Minibinder changes against a nuclear transport factor 2 family protein, one mutant at a time

The target is a nuclear transport factor 2 family protein from Gemmatimonadota, possibly one domain of it, and the binder is a 68-residue minibinder.

Target sequence: MRTMPRALGALVLLACWALPSRAGAQDTPEAVVQRYYDTFRSGDFAGNAALMHPEALEELKTTLTGLAALPGATEELEFREMFGVSSVEQMRALPAPVLFERVLRNQLEGEMRAILATAEVDILGHVMEGDTTAHVVYRMRMNFGGQWLDQVQVIPLRRAGGDWRVLLTGSLAGMMNSVPRRDRE

Starting binder sequence: LKKIFRKLFRFFDFLFRLKKEKAKEDGSSSDFSDPVQELFSAAKEVEDSDPDDPETGKVAFKVFAFLF

In silico complex, binder last:
Amino acid sequence: MRTMPRALGALVLLACWALPSRAGAQDTPEAVVQRYYDTFRSGDFAGNAALMHPEALEELKTTLTGLAALPGATEELEFREMFGVSSVEQMRALPAPVLFERVLRNQLEGEMRAILATAEVDILGHVMEGDTTAHVVYRMRMNFGGQWLDQVQVIPLRRAGGDWRVLLTGSLAGMMNSVPRRDRE
Amino acid sequence: LKKIFRKLFRFFDFLFRLKKEKAKEDGSSSDFSDPVQELFSAAKEVEDSDPDDPETGKVAFKVFAFLF
């Protein structure tokens, strides 16, 4: 008579359930930043958007849509030129990662691709802010028209499940978060 | 290079204008911070300059780094 203990069956189920989570926790904040710039370099804008934190993407979509909906803000031609979409209604309907991908492709595809292909990133390290936010410090170098330019930058990341995700970089997030508020108190 | 700068600056200028319009509609008189204002002013200053001017490339890089 063959009997399997229920505890053995439960262990097998737990092991199968846990394995994908362990694989996702292997990337460091530095590795994610390297991948973020690798995707800019290769023109993989969908892959770039996938490295963003979901909340950052939703915040960006809300901000862009709100700005585009202001009275007298944009004409339909400007939507195509600026956002790669045909209307505010399309912006609202697109998933946030897809909207970000479209904005990136629209602004960075074409002649900018040659400059992006020159990008060199030298990761210097990171600083933790609490348990769930990391600030990666890196040097970015690019060749603009035959001139090598570089700048030390800081990019924040936050945990989303088992993965580090980019919080505040990319197009409009940086623009919108560049101003300290004096009356926040 | 000049075409790339103009594309980056058009996008930056557009966002700059929209954020100012948002501030007006909210009843705020707040401007951008000094570094963002300085970058915008620098970009305006080089907009019509010689594309071989090294300042044009530096400003284009700073606009890119700020946006992306």

Every structure and every outcome below was computed, and nothing was measured.

1. The first mutant carried a single change in the binder's third helix, Phe64 to Ile. It was strongly disfavored by the calculation, so the starting design remained the working design. Phe64 had sat among the target's Leu108, Met112, Leu116, Met140 and Met142, an entirely nonpolar group. With Ile there, the model could no longer place the binder dependably. Ile is just as greasy but smaller and without a ring, so the likely loss is the breadth of contact that an aromatic side chain gave.

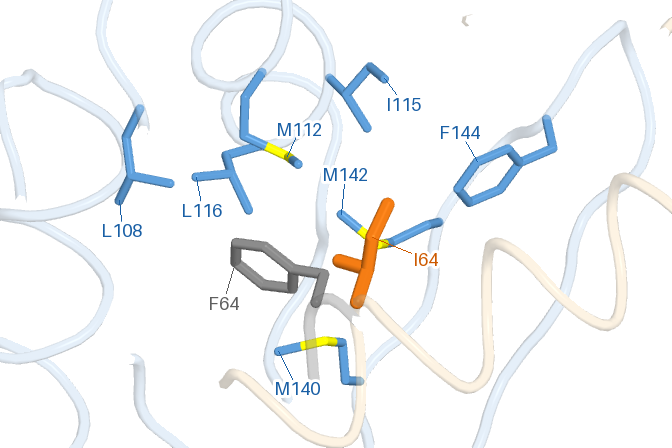
Close-up of Phe64 to Ile, with the old side chain in gray, the new one in orange, and target residues including Leu108, Met112, Leu116, Met140 and Met142 in blue. The close-ups each come from a single predicted structure, whose polar contacts are dashed; the text follows the consensus of the predictions, so the two can differ.

2. The next mutant had two changes in the first helix, Phe14 to Lys and Arg17 to Asn. The modelled interface deteriorated badly, and neither change was kept. Phe14 had rested against the target's Thr74, Met82 and Phe83, while Arg17 had no lasting contact with the target. No reliable placement came out for the pair. A charged Lys in place of a ring beside Met82 and Phe83 is the more obvious suspect, but the two changes were never tried apart.

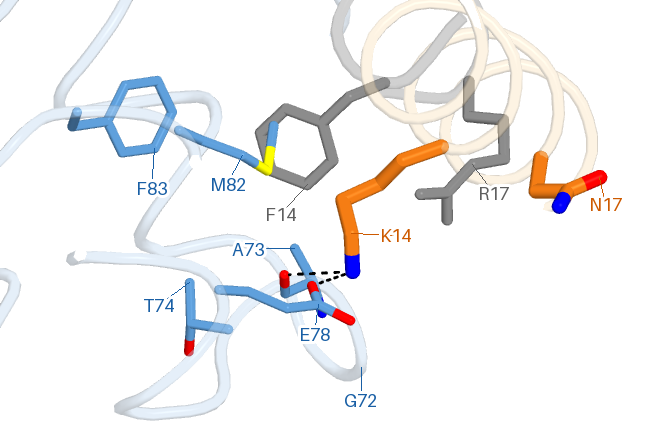
Close-up of Phe14 to Lys and Arg17 to Asn, with target residues including Ala73, Thr74, Met82 and Phe83.

3. Leu1 to Ile, in the loop at the start of the binder, was paired with Leu18 to Asn in the first helix. The modelled interface improved, and both changes were carried into the working design. Ile1 kept the contact with the target's Gly145 and added Phe144. Asn18 did less than Leu18 had: contacts with the target's Leu67 and Ala73 gave way to a light touch on Leu67 and Leu70. Elsewhere, Phe14 now reached the target's Leu67 and Ala68, and the backbone of Pro54 hydrogen-bonded to Gln147, while Leu15 lost Met175. These contacts don't show which change helped, only that the pair was favored despite the weaker contact at position 18.

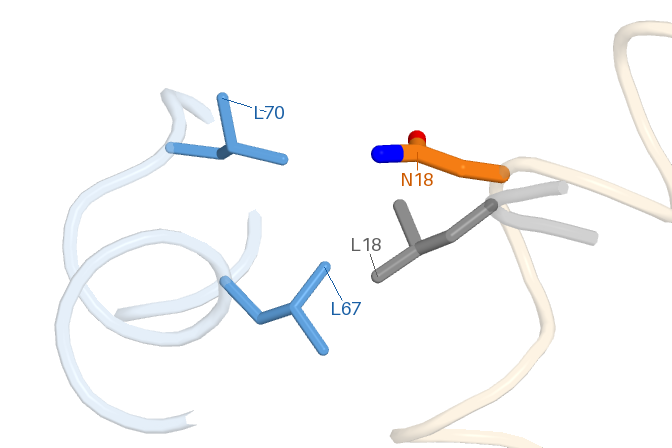
Close-up of Leu18 to Asn, the old binder laid onto the new pose, with the target's Leu67 and Leu70.

4. Two first-helix changes came next, Arg10 to Ser and Phe14 to Trp. The calculation strongly disfavored the mutant, and the working design stood. Trp14 still lay against the target's Leu67, Ala68, Met82 and Phe83, exchanged Leu77 for Ala73 and Phe79, and gained a side-chain hydrogen bond to the backbone of Ala73. Ser10 touched Glu78, where Arg10 had lain against Met82. The whole binder shifted, and Ile1 lost both Phe144 and Gly145. Since position 14 looked well occupied, the loss of the long, charged Arg10 may be what hurt, though this mutant alone can't separate the two.

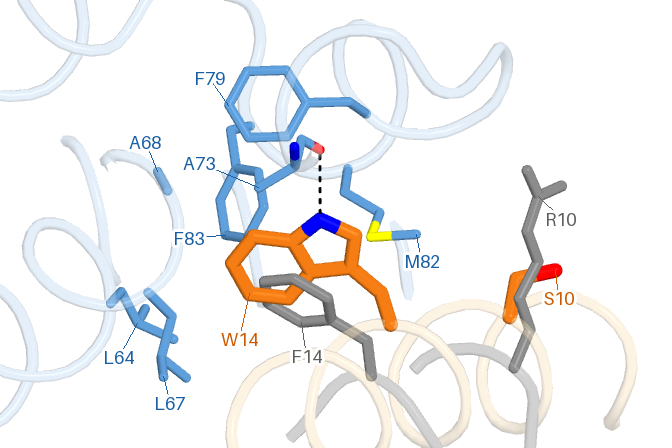
Close-up of Phe14 to Trp and Arg10 to Ser, with target residues including Leu67, Ala68, Ala73, Phe79, Met82 and Phe83.

5. Lys7 to Ser was a single change near the start of the first helix. The modelled interface deteriorated severely, so Lys7 stayed. Its side chain had hydrogen-bonded to the backbone of the target's Asn106 and lain along Gln107. With Ser, no trustworthy placement emerged. Ser is polar too, but much shorter and uncharged, so it probably could not replace the reach of Lys.

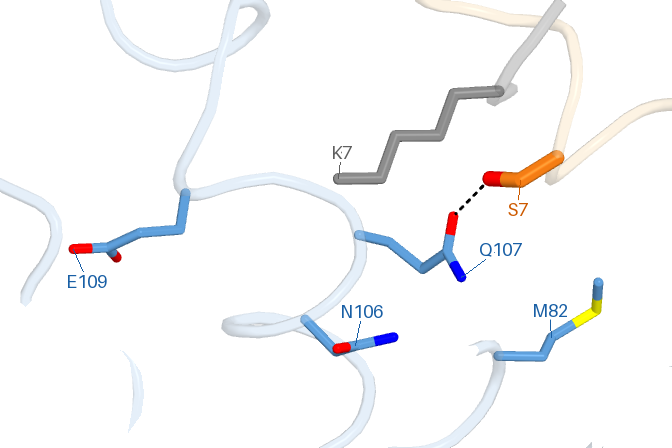
Close-up of Lys7 to Ser, with the target's Met82, Asn106, Gln107 and Glu109.

6. This mutant joined Leu8 to Tyr, in the first helix, with Lys62 to Glu, in the third. It was heavily disfavored by the calculation and was dropped. Leu8 had only grazed the target's Gln107, Leu108 and Met112, and Lys62 had only grazed Gln151, yet the binder lost its dependable placement. Tyr is larger than Leu, and Glu reverses the charge of Lys, but contacts this faint don't explain so large an effect, and either change could be responsible.

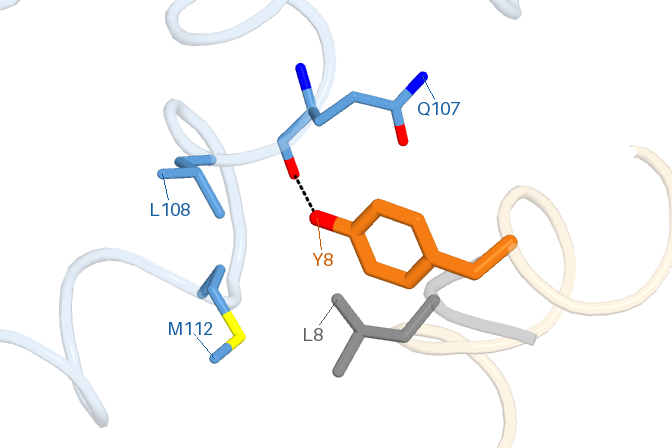
Close-up of Leu8 to Tyr, with the target's Gln107, Leu108 and Met112.

7. Leu15 to Tyr in the first helix was tried together with the binder's own Leu67 to Met in the third. The modelled interface deteriorated greatly, and both leucines were retained. Leu15 had sat on the target's Met176. The binder's Leu67 had lain against the target's Leu172 and shared a backbone-to-backbone hydrogen bond with it. The mutant had no settled placement. Tyr is bulkier and more polar than Leu, which may have suited the spot by Met176 poorly, but the Met change can't be cleared of blame.

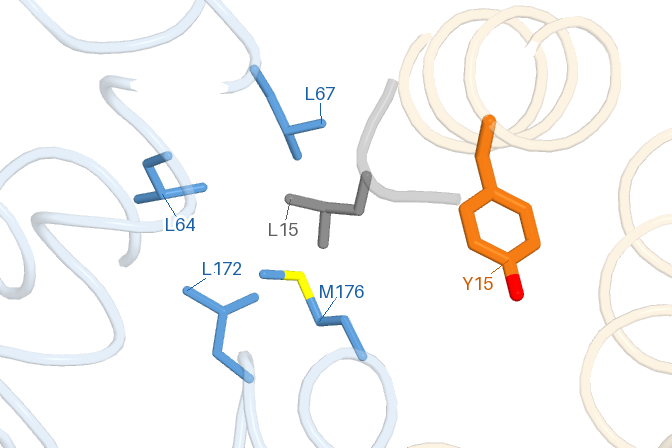
Close-up of Leu15 to Tyr, the variant laid onto the earlier design's pose, with the target's Leu64, Leu67, Leu172 and Met176.

8. Ser30 to Ala changed one residue in the loop after the first helix. The calculation saw essentially no difference, and the working design kept Ser30. Neither side chain had a steady contact with the target, so swapping a small polar residue for a small nonpolar one had little to act on.

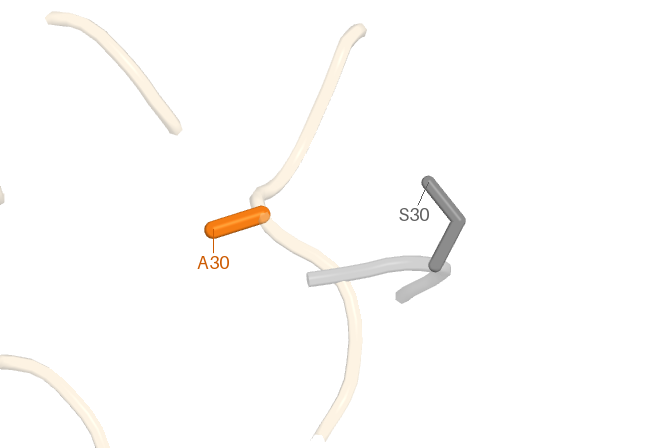
Close-up of Ser30 to Ala, the old binder laid onto the new pose, with no target residue close enough to be drawn.

9. Neighboring third-helix residues changed together here, Ala65 to Arg and Phe66 to Thr. The mutant was very strongly disfavored by the calculation, and neither change went forward. Ala65 had lightly touched the target's Met140, Gln151 and Gln153, and Phe66 had sat against Met175. Afterwards the model gave no dependable placement. The mutant put a large charged side chain where a tiny one had been and took a ring away from Met175. Either could plausibly do harm, and the result doesn't say which did.

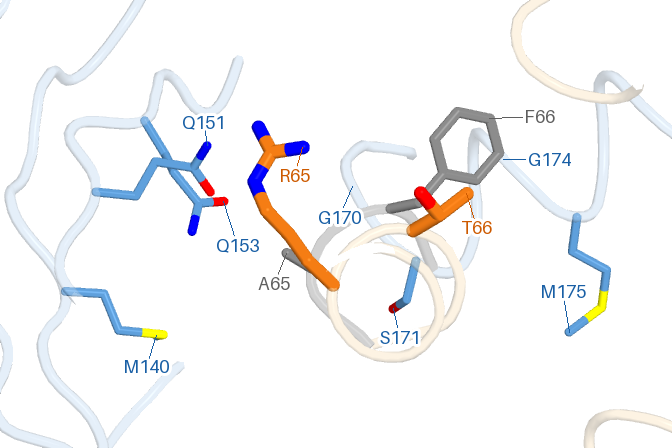
Close-up of Ala65 to Arg and Phe66 to Thr, with target residues including Met140, Gln151, Gln153 and Met175.

10. Two more third-helix residues were altered, Lys58 to Arg and Phe61 to Trp. The modelled interface deteriorated, clearly though less drastically than in the mutants that lost their placement, and the working design was unchanged. Arg58 held the same contact with the target's Leu149 as Lys58. Trp61 kept Met142, Phe144, Leu149, Asp150 and Gln151 but gave up Met140. Ile1 also lost Gly145, while Leu15, Asn18 and Phe66 gained contacts with Met175, Leu67 and Leu172 respectively. The larger Trp may fit this patch less well than Phe, but the Arg change came with it, so that stays tentative.

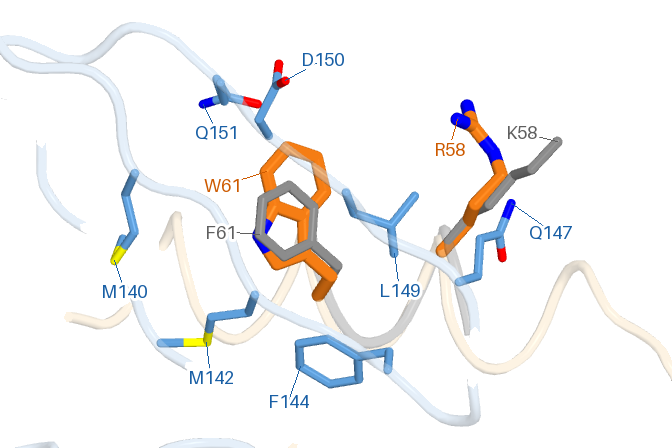
Close-up of Phe61 to Trp and Lys58 to Arg, with target residues including Met140, Met142, Phe144, Leu149, Asp150 and Gln151.

11. Ala65 to Ser was then made alone. The modelled interface was about as good as before, and Ala65 was kept. In place of Ala65's light touches on the target's Met140, Gln151 and Gln153, the backbone of Ser65 hydrogen-bonded to Gln153. Ser is nearly as small as Ala, which probably explains why so little was disturbed.

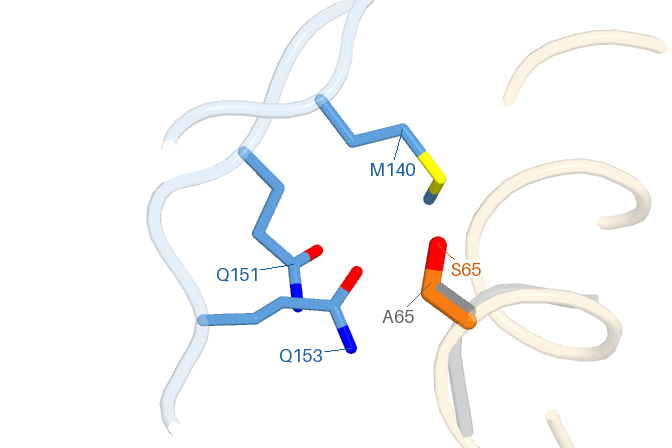
Close-up of Ala65 to Ser, with the target's Met140, Gln151 and Gln153.

12. Ala60 to Asn was another single change in the third helix. It was strongly disfavored by the calculation, and Ala60 remained. Ala60 had lain directly on the target's Phe144, and with Asn the model found no reliable placement. Asn is both larger and more polar, a poor match for a close contact with an aromatic ring. That is the likeliest reading.

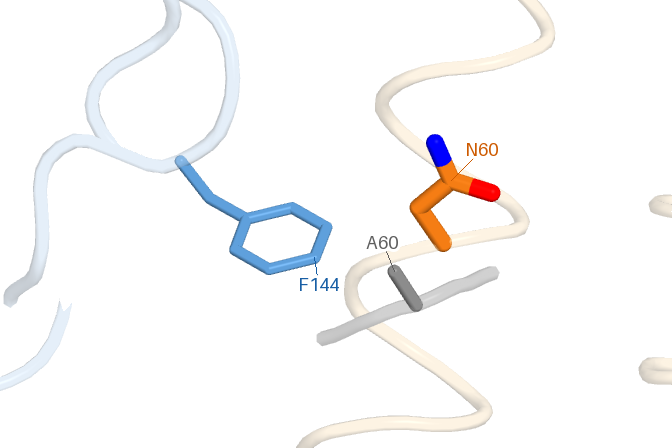
Close-up of Ala60 to Asn, with the target's Phe144.

13. Phe14 to Trp returned, now paired with Ser30 to Ala. The modelled interface improved, and both changes joined the working design. Trp14 kept the target's Leu67, Ala68, Met82 and Phe83, let go of Leu77, and gained side-chain hydrogen bonds to Thr74 and to the backbone of Ala73. Phe5 picked up Met112, Ile115 and Phe144, while Ile1 lost Phe144 and Gly145 and Ile4 lost Ile115. Ala30 again had no steady contact, and that change had made no difference alone, so the gain probably belongs to Trp14, which offers a broad ring plus a polar group.

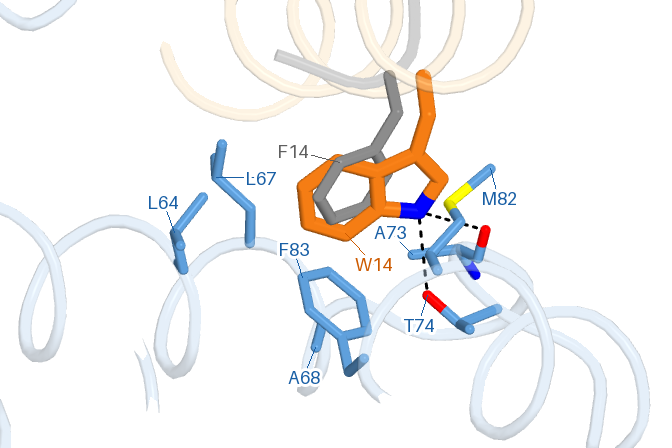
Close-up of Phe14 to Trp, with target residues including Leu67, Ala68, Ala73, Thr74, Met82 and Phe83.

14. Asp26 to Glu lengthened an acidic side chain at the end of the first helix. The calculation neither favored nor disfavored it to any real degree, and Asp26 stayed. Neither residue had a steady contact with the target, and the charge was the same. Asn18 gained contact with the target's Leu70, without a visible benefit.

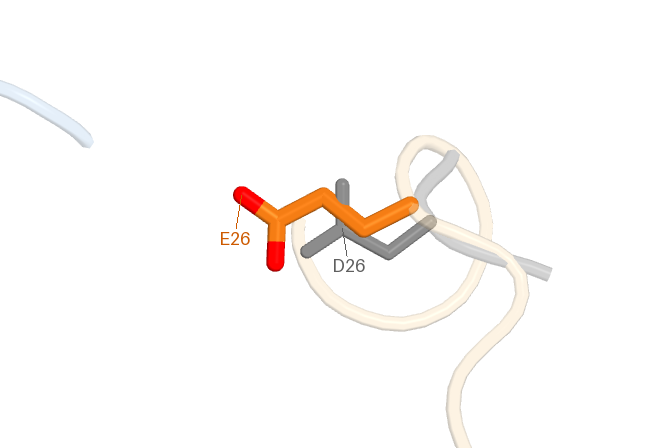
Close-up of Asp26 to Glu, with no target residue close enough to be drawn.

15. Lys19 to Leu was a single change in the first helix. It was favored by the calculation and entered the working design. Lys19 had lain against the target's Leu67 and Met176; Leu19 kept both and added Met175 and Val179. Phe12 and Val36 also gained Met175, and Phe64 gained Phe40, while Phe16 lost Met175 and the backbone of Phe68 lost its hydrogen bond to Tyr37. All four residues around Leu19 are nonpolar, so an uncharged, greasy side chain probably suits them better than Lys.

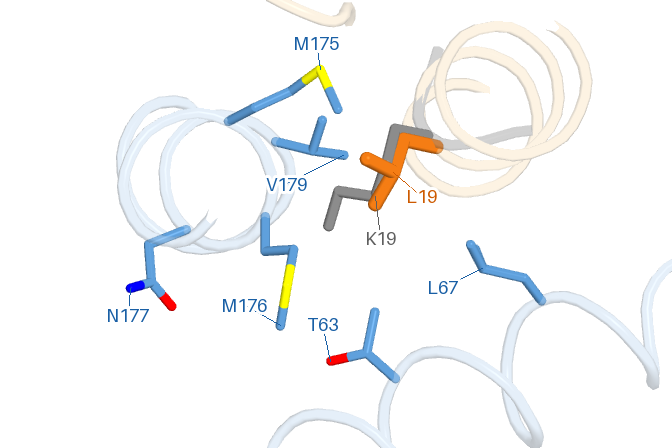
Close-up of Lys19 to Leu, with target residues including Leu67, Met175, Met176 and Val179.

16. Ala65 to Ser was repeated in the updated working design. Again there was no meaningful change, and Ala65 was kept. Ser65 hydrogen-bonded to the target's Gln153, and the backbone of Phe68 regained its bond to Tyr37. Those additions brought no clear predicted gain, and the contacts don't say why.

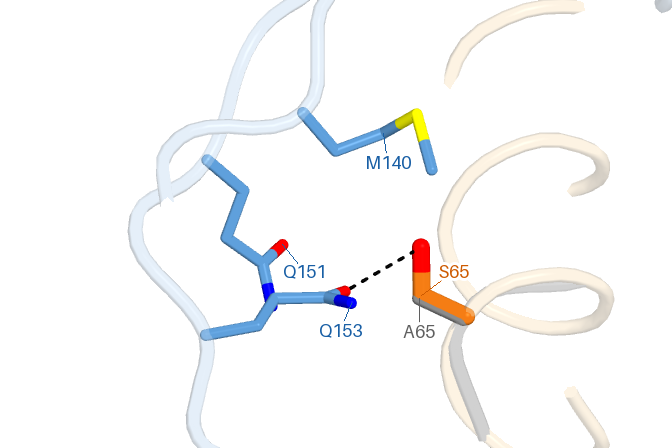
Close-up of Ala65 to Ser in the updated design, with the target's Met140, Gln151 and Gln153.

17. Ser28 to Glu, in the loop after the first helix, was combined with Ala65 to Ser. The modelled interface held level, and neither change was adopted. Residue 28 had no steady contact with the target before or after, so its new negative charge had no evident partner. Ser65 and Phe68 made the same hydrogen bonds as in the previous mutant.

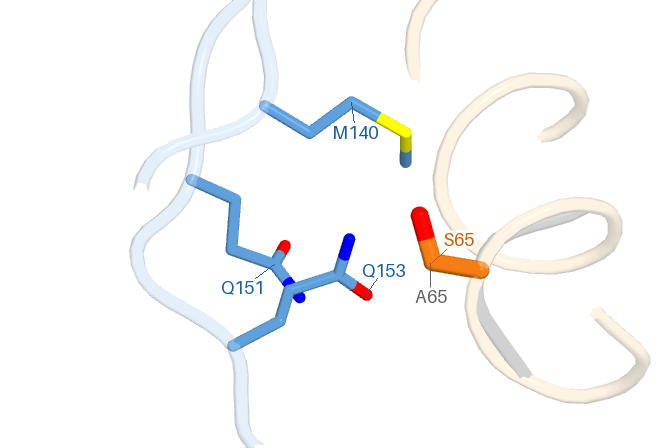
Close-up of Ala65 to Ser from the mutant that also carried Ser28 to Glu, with the target's Met140, Gln151 and Gln153.

18. Ile4 to Val trimmed a side chain in the loop before the first helix. The calculation rated it about equal, and Ile4 stayed. Both residues lay against the target's Glu111 and Met112, as expected for two such similar side chains. Nearby, the Lys7 side chain recovered its hydrogen bond to the backbone of Asn106, and Arg10 moved its salt bridge from Glu78 to Glu81.

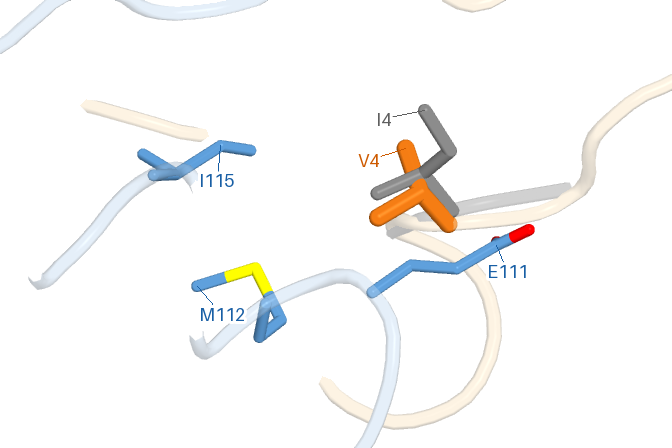
Close-up of Ile4 to Val, with the target's Glu111, Met112 and Ile115.

The best design overall was therefore the one reached with Lys19 to Leu. It carries Leu1 to Ile, Phe14 to Trp, Leu18 to Asn, Lys19 to Leu and Ser30 to Ala, and its modelled interface is greatly improved over the start.

Final binder sequence: IKKIFRKLFRFFDWLFRNLKEKAKEDGSSADFSDPVQELFSAAKEVEDSDPDDPETGKVAFKVFAFLF

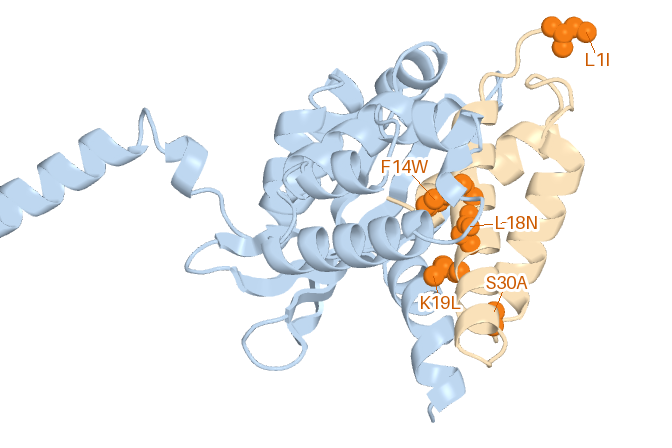
The whole final complex, with the target in pale blue, the binder in pale orange, and the side chains that differ from the start as orange spheres.

What this target wants, as far as the predictions go, is a largely nonpolar binder face with a few well-placed polar contacts. They favor an aromatic residue at position 14, with Trp ahead of Phe, and Phe at 64, where Ile was not enough. Phe also looks preferable at 61 and 66, though the changes there came with others. Position 19 favors Leu over Lys beside Leu67, Met175, Met176 and Val179. Position 60 should stay small and nonpolar against Phe144, while 65 accepts Ala or Ser; Arg there failed only in company with another change. Lys7 is worth keeping beside Asn106 and Gln107, and Arg10 probably is too, near Glu78 and Glu81. Leu8 and Leu15 are safer left alone, with less certainty. Positions 4, 26, 28 and 30 tolerated the modest changes tried and offer little to gain from them. The main things to avoid are charge or extra polarity against the nonpolar patches, and lost aromatic bulk at 14 and 64. Whether any of these designs truly binds remains unknown.